# Designing a minibinder against a Desulfogranum DUF7352 protein

The target is a DUF7352 domain-containing protein from Desulfogranum, possibly just one domain of it. Its binding site combines hydrophobic strand residues with loops of mixed charge.

Target sequence: MKTIRKYHLQPNKHQTIKLPTGSRILGVDAKGEDTPVLWALVDPEKDTELKSLALYATGTELPDDPGHYLGSFQLFDGTLEFHAFEEQTLSTQE

The starting design is a 91-residue helical minibinder: MSERKKELRKEIRRAMKKLVRSMKREVYREVKERGASRDKEKLIDRAERRLRRRVKRIAKELGMSEEEARNMFGWLLLYIVEIVAPIIAKA

In silico complex, binder last:
Amino acid sequence: MKTIRKYHLQPNKHQTIKLPTGSRILGVDAKGEDTPVLWALVDPEKDTELKSLALYATGTELPDDPGHYLGSFQLFDGTLEFHAFEEQTLSTQE
Amino acid sequence: MSERKKELRKEIRRAMKKLVRSMKREVYREVKERGASRDKEKLIDRAERRLRRRVKRIAKELGMSEEEARNMFGWLLLYIVEIVAPIIAKA
Repeated sequence: MKTIRKYHLQPNKHQTIKLPTGSRILGVDAKGEDTPVLWALVDPEKDTELKSLALYATGTELPDDPGHYLGSFQLFDGTLEFHAFEEQTLSTQE
Repeated sequence: MSERKKELRKEIRRAMKKLVRSMKREVYREVKERGASRDKEKLIDRAERRLRRRVKRIAKELGMSEEEARNMFGWLLLYIVEIVAPIIAKA
């Protein structure tokens, strides 16, 4: 059984969150509340795994491969704007 | 209730715009006058301490809760560090 869960983002450039295995990140949002969140489609019965995220302010330099884009959010009536990416984990080689 | 929250948000927005502008200018001036290459970490630490004091002052003046102030400080610090990083790197 899958459901949509909310995960609060922290004010850190790099951070991790624990999601059930096989979760699908749906996006990020603040909705004018200045407490930005990540939405994920999850199966609560699955074991958790760590997902690495990165936040970048609009206009800053990003690495060449910043990972998968999750969206953007604005805080404090648009005074701050950030973009969120799911970072590619250091995977084993094939 | 909703109107008071909307007014508070406008005041916070105005204060933050001024704060971002002044913090960036102050970092730029400090790099130009004192040379940031000598100790970039201390330059960032001083900026963080100045920001914390100013956020506390704004929060007190606007009647913000401790949680609201902490949230504002966290996101503002992240933002400021990201926008001043190029200035510090070029010093």

All structures and effects here are model predictions, untested by experiment. Each step substitutes binder residues in the current lead, initially the starting design, and is compared with that lead.

## The acidic loops and the strand face

Step 1 changes Arg9 to Glu and Met72 to Val, and predicted affinity falls. Arg9, on helix 1, forms salt bridges with target Asp34 and Asp77 and hydrogen-bonds to the target's Gly32 backbone. Glu holds no steady contact, while Val72, on helix 3, still meets target Phe76. Reversing the charge beside acidic loops may hurt, though the smaller Val could also contribute.

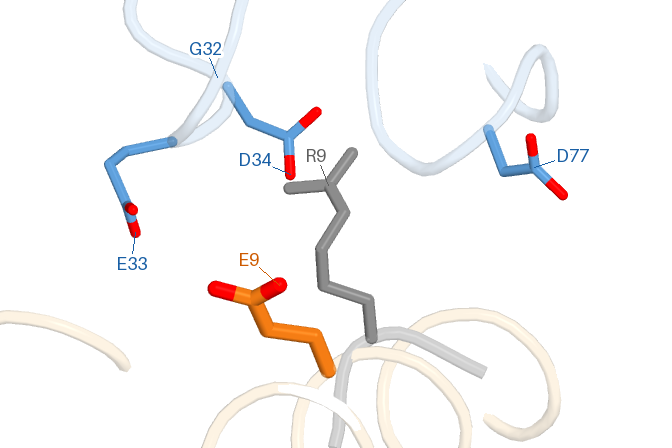
Arg9 to Glu near target Gly32, Asp34 and Asp77, with the old side chain gray, the new one orange and target residues blue. The close-ups each come from a single predicted structure, whose polar contacts are dashed; only those that persist from model to model count as bonds in the text.

Step 2, Lys17 to Thr with Tyr79 to Val, gives a much poorer predicted binder. Position 17 only grazes target Thr79 either way. Tyr79, on helix 3, covers target Ala57, Leu80 and Phe82, but Val cannot reach Ala57. Binder Glu82 also loses its contact with target Tyr56 and its hydrogen bond to Ala57. The missing ring is the likelier cause.

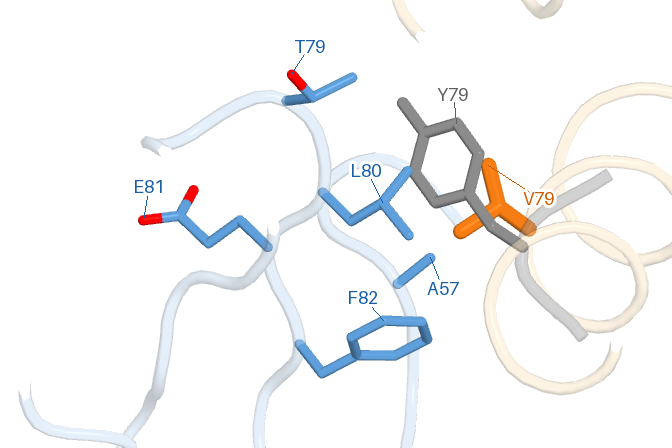
Tyr79 to Val beside target Ala57, Leu80 and Phe82.

## The strand edge and the Thr60 loop

In step 3, Leu78 to Phe and Glu82 to Asn, the predicted effect is negative. Phe78 keeps Leu's contacts and adds target Leu55. The short Asn82 still touches target Ala57, but gives up the hydrogen bond to its backbone, the contact with target Tyr56 and a salt bridge with target Lys13. Binder Met16 also leaves target Leu80. Lost reach at position 82 is a plausible explanation.

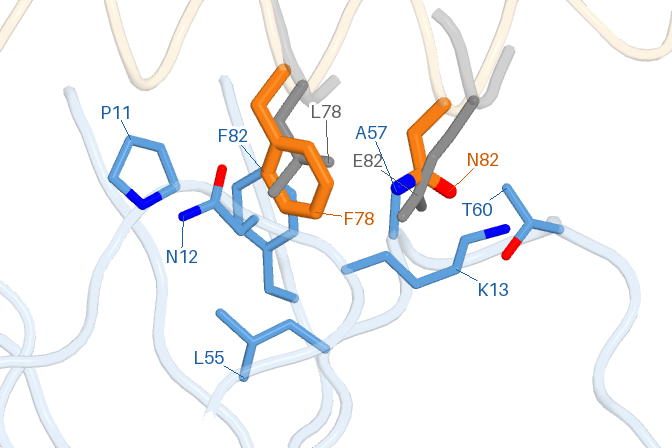
Leu78 to Phe and Glu82 to Asn near target Pro11, Lys13, Leu55 and Ala57.

With Arg13 to Asn and Glu82 to Gln in step 4, predicted affinity rises. Gln82 forgoes the salt bridge but hydrogen-bonds to the backbone of target Leu55 and Ala57 and reaches target Thr60. Its amide has Glu's length and can both donate and accept hydrogen bonds, which probably suits an exposed strand edge.

On helix 1, Asn13 touches target Phe76 as well as Asp77, Val20 meets target Thr79, and Arg9 loses its bridge to target Asp77. Neither substitution can take sole credit, and both carry forward.

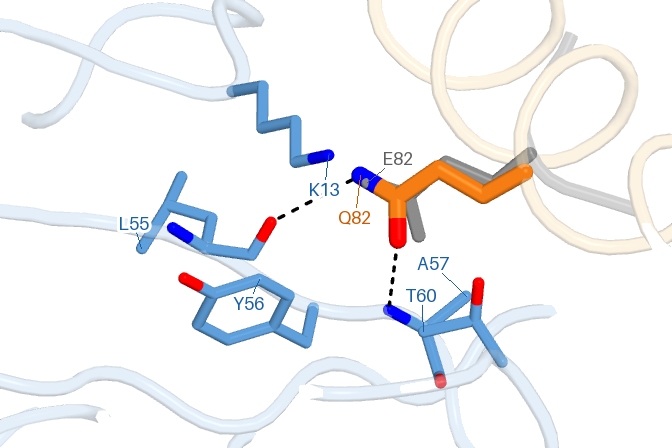
Glu82 to Gln beside target Lys13, Leu55, Ala57 and Thr60.

Step 5 brings Met72 to Ile and Pro86 to Thr, yielding a better predicted binder that becomes the current lead. Ile72 keeps the contact with target Phe76. Thr86 brushes target Gly59, Thr60 and Glu61, where Pro has no steady partner. Hydrogen bonds from binder Asn71 to target Asp34 and from the binder's Gln82 backbone to target Thr60 disappear, so contacts alone do not explain the gain. Removing a proline may relax helix 3.

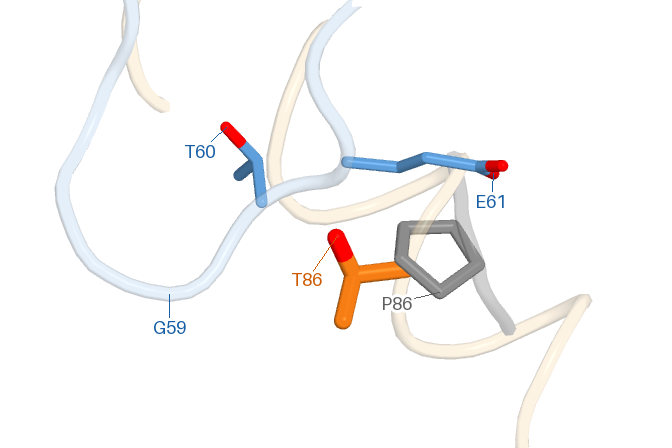
Pro86 to Thr near target Gly59, Thr60 and Glu61.

## The rim of the interface

For step 6, Val20 to Leu and Leu76 to Ile, predicted affinity drops. Leu20 loses Val's contact with target Thr79, and Ile76 trades target Leu80 for Phe76. Binder Met16 picks up target Thr79 and Leu80, but Asn13 leaves target Phe76 and Asp77, and Leu78 leaves target Leu55. Side-chain shape seems to matter here even when hydrophobicity is preserved.

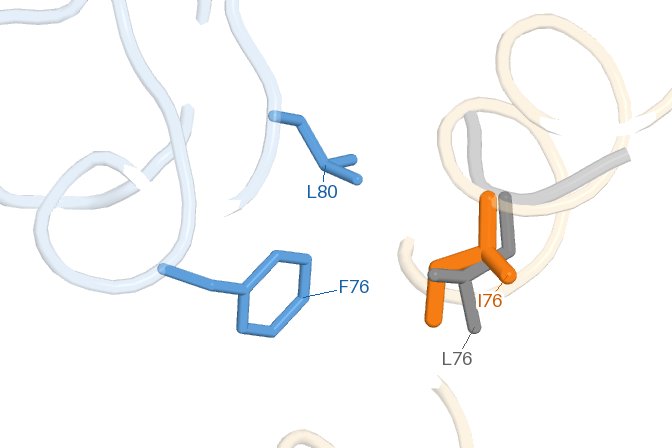
Leu76 to Ile between target Phe76 and Leu80.

Step 7 tries Gly74 to Asp and Thr86 to Tyr, with a neutral predicted effect. Asp74 rests against target Pro11, which Gly only skims, and Tyr86 lies against target Thr60 and Glu61. Closer contact at these edges brings no evident benefit, so the lead stays.

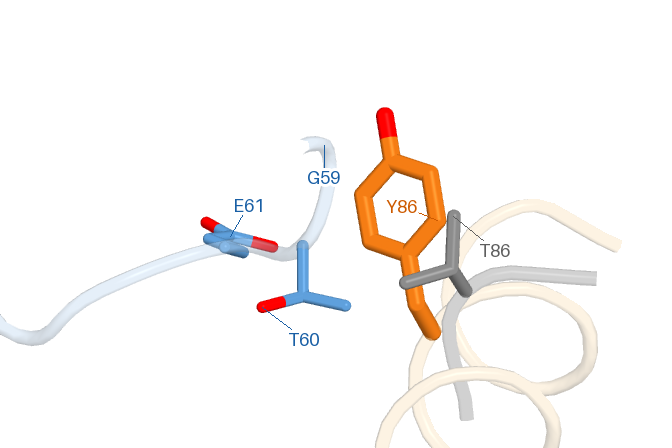
Thr86 to Tyr beside target Gly59, Thr60 and Glu61.

Glu41 to Asp and Thr86 to Ala, in step 8, leave predicted affinity about level. Position 41, on helix 2, has no lasting target contact in either form. Ala86 touches target Thr60, suggesting that Thr's hydroxyl is dispensable.

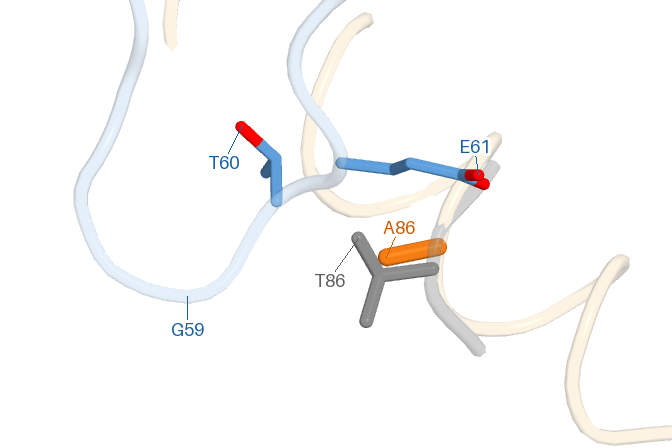
Thr86 to Ala beside target Gly59, Thr60 and Glu61.

## The hydrophobic centre and its flanks

Step 9 changes Trp75 to Val and Tyr79 to Val, and predicted affinity falls sharply. In the lead, Trp75 nestles among target Leu9, Gln10, Pro11, Pro36, Leu55, Phe73, Leu75 and Phe82, with Tyr79 covering the adjoining patch. The variant cannot be placed reliably on the target, so its contacts are unknown. Valines are presumably too small to replace these rings.

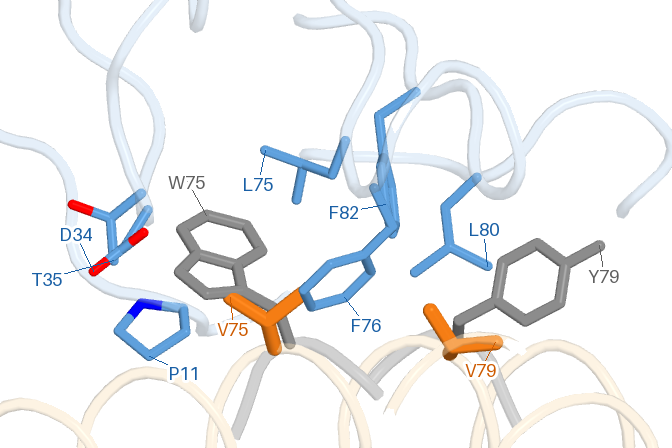
Trp75 to Val and Tyr79 to Val, with target Pro11, Leu75, Phe76, Leu80 and Phe82.

Step 10, Arg9 to Lys with Asn13 to Ala, gives a comparable predicted binder. Lys9 swaps the salt bridge with target Asp34 for a hydrogen bond to the target's Gly32 backbone. Ala13 retains target Phe76 and Asp77, so Asn's amide appears unnecessary.

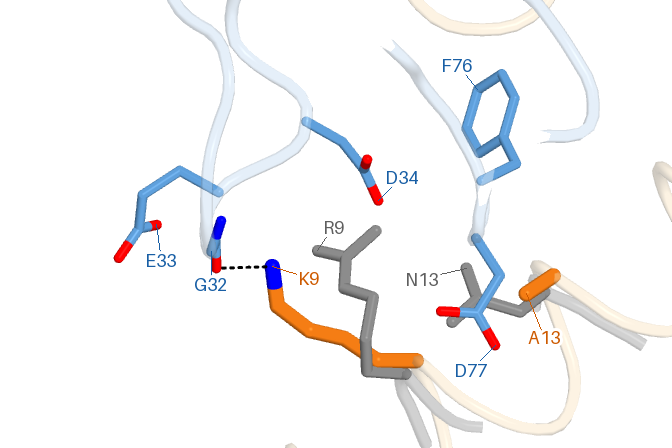
Arg9 to Lys and Asn13 to Ala near target Gly32, Asp34, Phe76 and Asp77.

In step 11, Arg9 to Ser and Met16 to Leu make little difference to predicted affinity. Ser9 loses the salt bridge, while Leu16 preserves the hydrophobic contact with target Phe76. Binder Trp75 gains that ring as Ile12 leaves it, Tyr79 slips off target Phe82, and Gln82 sits less closely against target Ala57. The bridge looks optional in this lead.

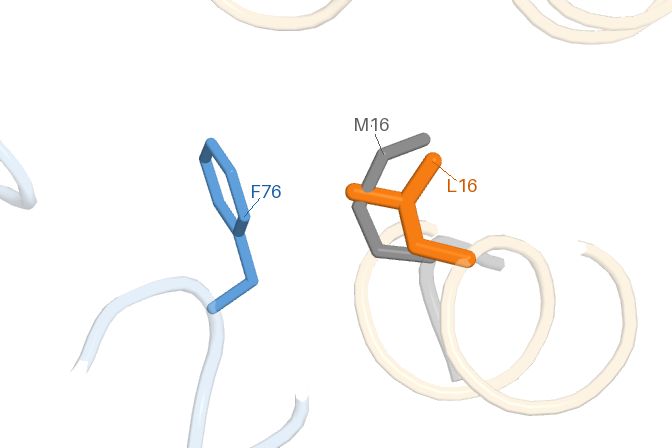
Met16 to Leu beside target Phe76.

Step 12 pairs Arg9 to Glu with Gly74 to Ala, and the predicted effect is neutral. Glu9 has no steady partner, Ala74 meets target Pro11, and binder Ile12 and Leu78 lose target Phe76 and Leu55, respectively. This tempers step 1: either Arg9 matters less now that it bridges only to target Asp34, or the accompanying substitutions account for the difference.

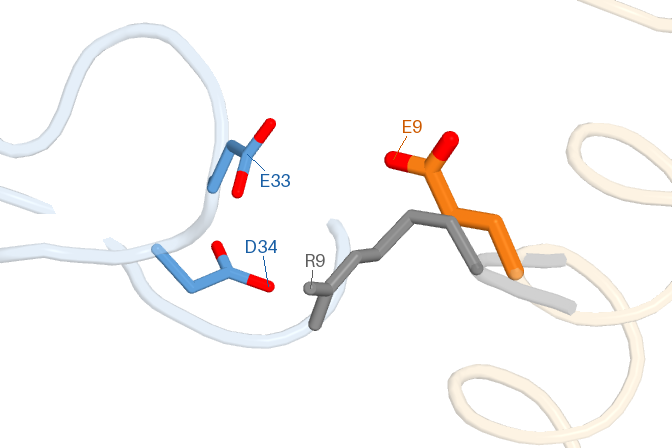
Arg9 to Glu near target Glu33 and Asp34.

With Lys17 to Glu and Tyr79 to Phe in step 13, predicted affinity holds steady. Position 17 remains at the fringe of target Thr79, and Phe79 keeps target Ala57, Leu80 and Phe82. Read alongside step 2, this suggests that the ring matters and its hydroxyl does not.

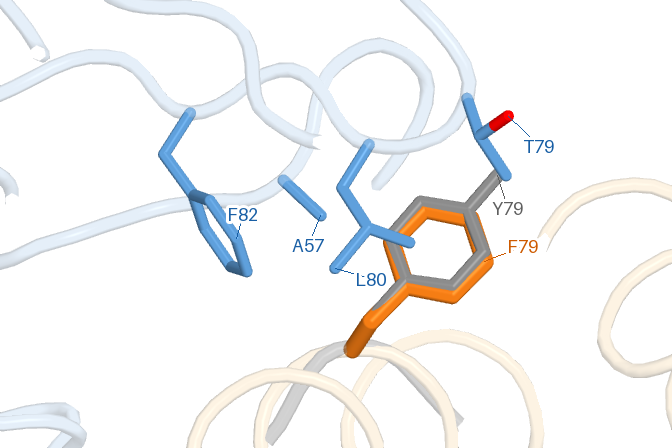
Tyr79 to Phe against target Ala57, Leu80 and Phe82.

Step 14 makes Asn13 to Phe and Thr86 to Ser, producing a poorer predicted binder. Phe13 still contacts target Phe76 and Asp77, but binder Ile12 loses target Phe76. Ser86 touches target Thr60. Since position 86 tolerates both Ala and Tyr, crowding by Phe13 is the more likely problem.

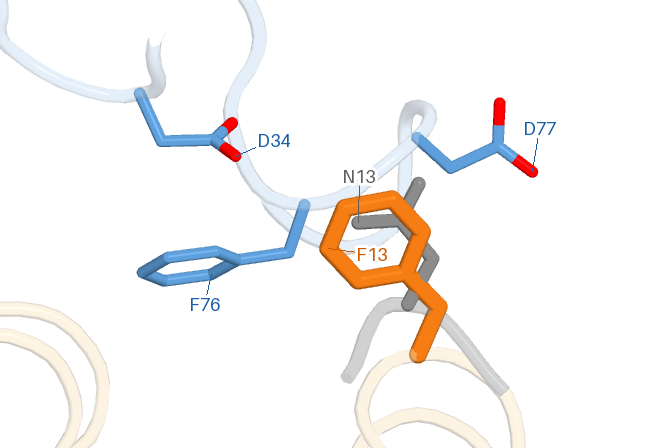
Asn13 to Phe near target Asp34, Phe76 and Asp77.

For Trp75 to Ile and Leu78 to Ile in step 15, the predicted effect is strongly negative. Ile75 gains target Phe76 and Leu80 but abandons Leu9, Gln10, Pro36, Leu55 and Phe73. Ile78 also loses target Leu55, and binder Glu68 comes near the like-charged target Asp34. An underfilled pocket probably explains much of the loss.

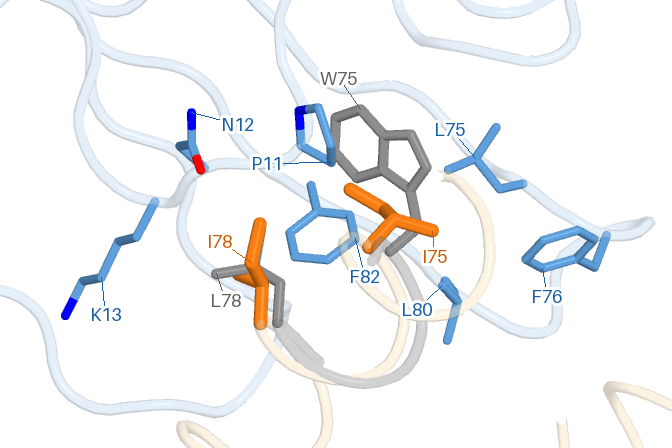
Trp75 to Ile and Leu78 to Ile among target Pro11, Lys13, Leu75, Leu80 and Phe82.

Step 16 changes Asn13 to Gly and Met16 to Arg, and predicted affinity falls steeply. Both positions leave target Phe76. Gly13 only skims target Thr79, while Arg16 hydrogen-bonds to that residue's backbone and touches target Leu80. Binder Val20, Leu76 and Leu78 lose contacts too. Gly may weaken helix 1, and a charged Arg may suit the hydrophobic patch poorly.

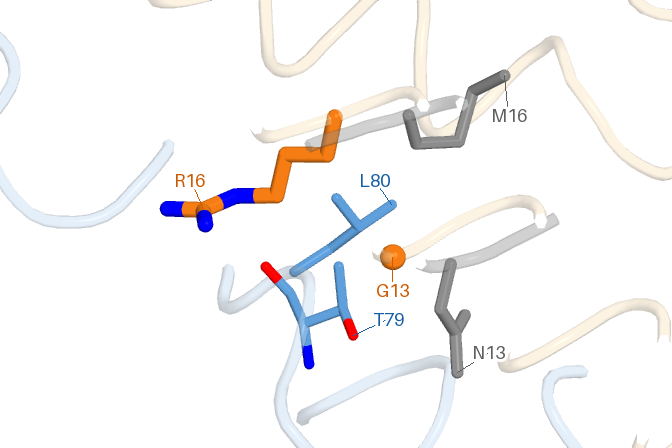
Met16 to Arg and Asn13 to Gly near target Thr79 and Leu80, with the old binder laid onto the new pose.

## What the target wants

The best design is the lead from step 5, carrying Arg13 to Asn, Met72 to Ile, Glu82 to Gln and Pro86 to Thr. It is a better predicted binder than the start, with a confidently modelled interface.

Final sequence: MSERKKELRKEINRAMKKLVRSMKREVYREVKERGASRDKEKLIDRAERRLRRRVKRIAKELGMSEEEARNIFGWLLLYIVQIVATIIAKA

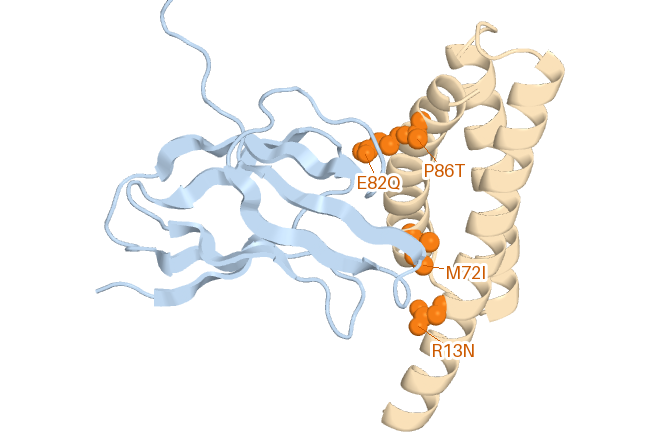
The final complex, with the target pale blue, the binder pale orange and side chains that differ from the start as orange spheres.

Because substitutions come in pairs, individual preferences remain inferences. On helix 3, the predictions favor Trp75 filling the hydrophobic pocket, Tyr or Phe at 79 over target Ala57, Leu80 and Phe82, and Gln82 hydrogen-bonding to the strand edge. Leu76 and Leu78 support this core, with Ile72 against target Phe76.

On helix 1, they favor Asn or Ala at 13, Met or Leu at 16, and Val20 against target Thr79. Binder positions 9, 17, 74 and 86 look permissive in this lead, though Pro86 may be best replaced. The predictions argue against shrinking the aromatics at 75 and 79, shortening 82 to Asn, placing Phe or Gly at 13, or putting Arg at 16.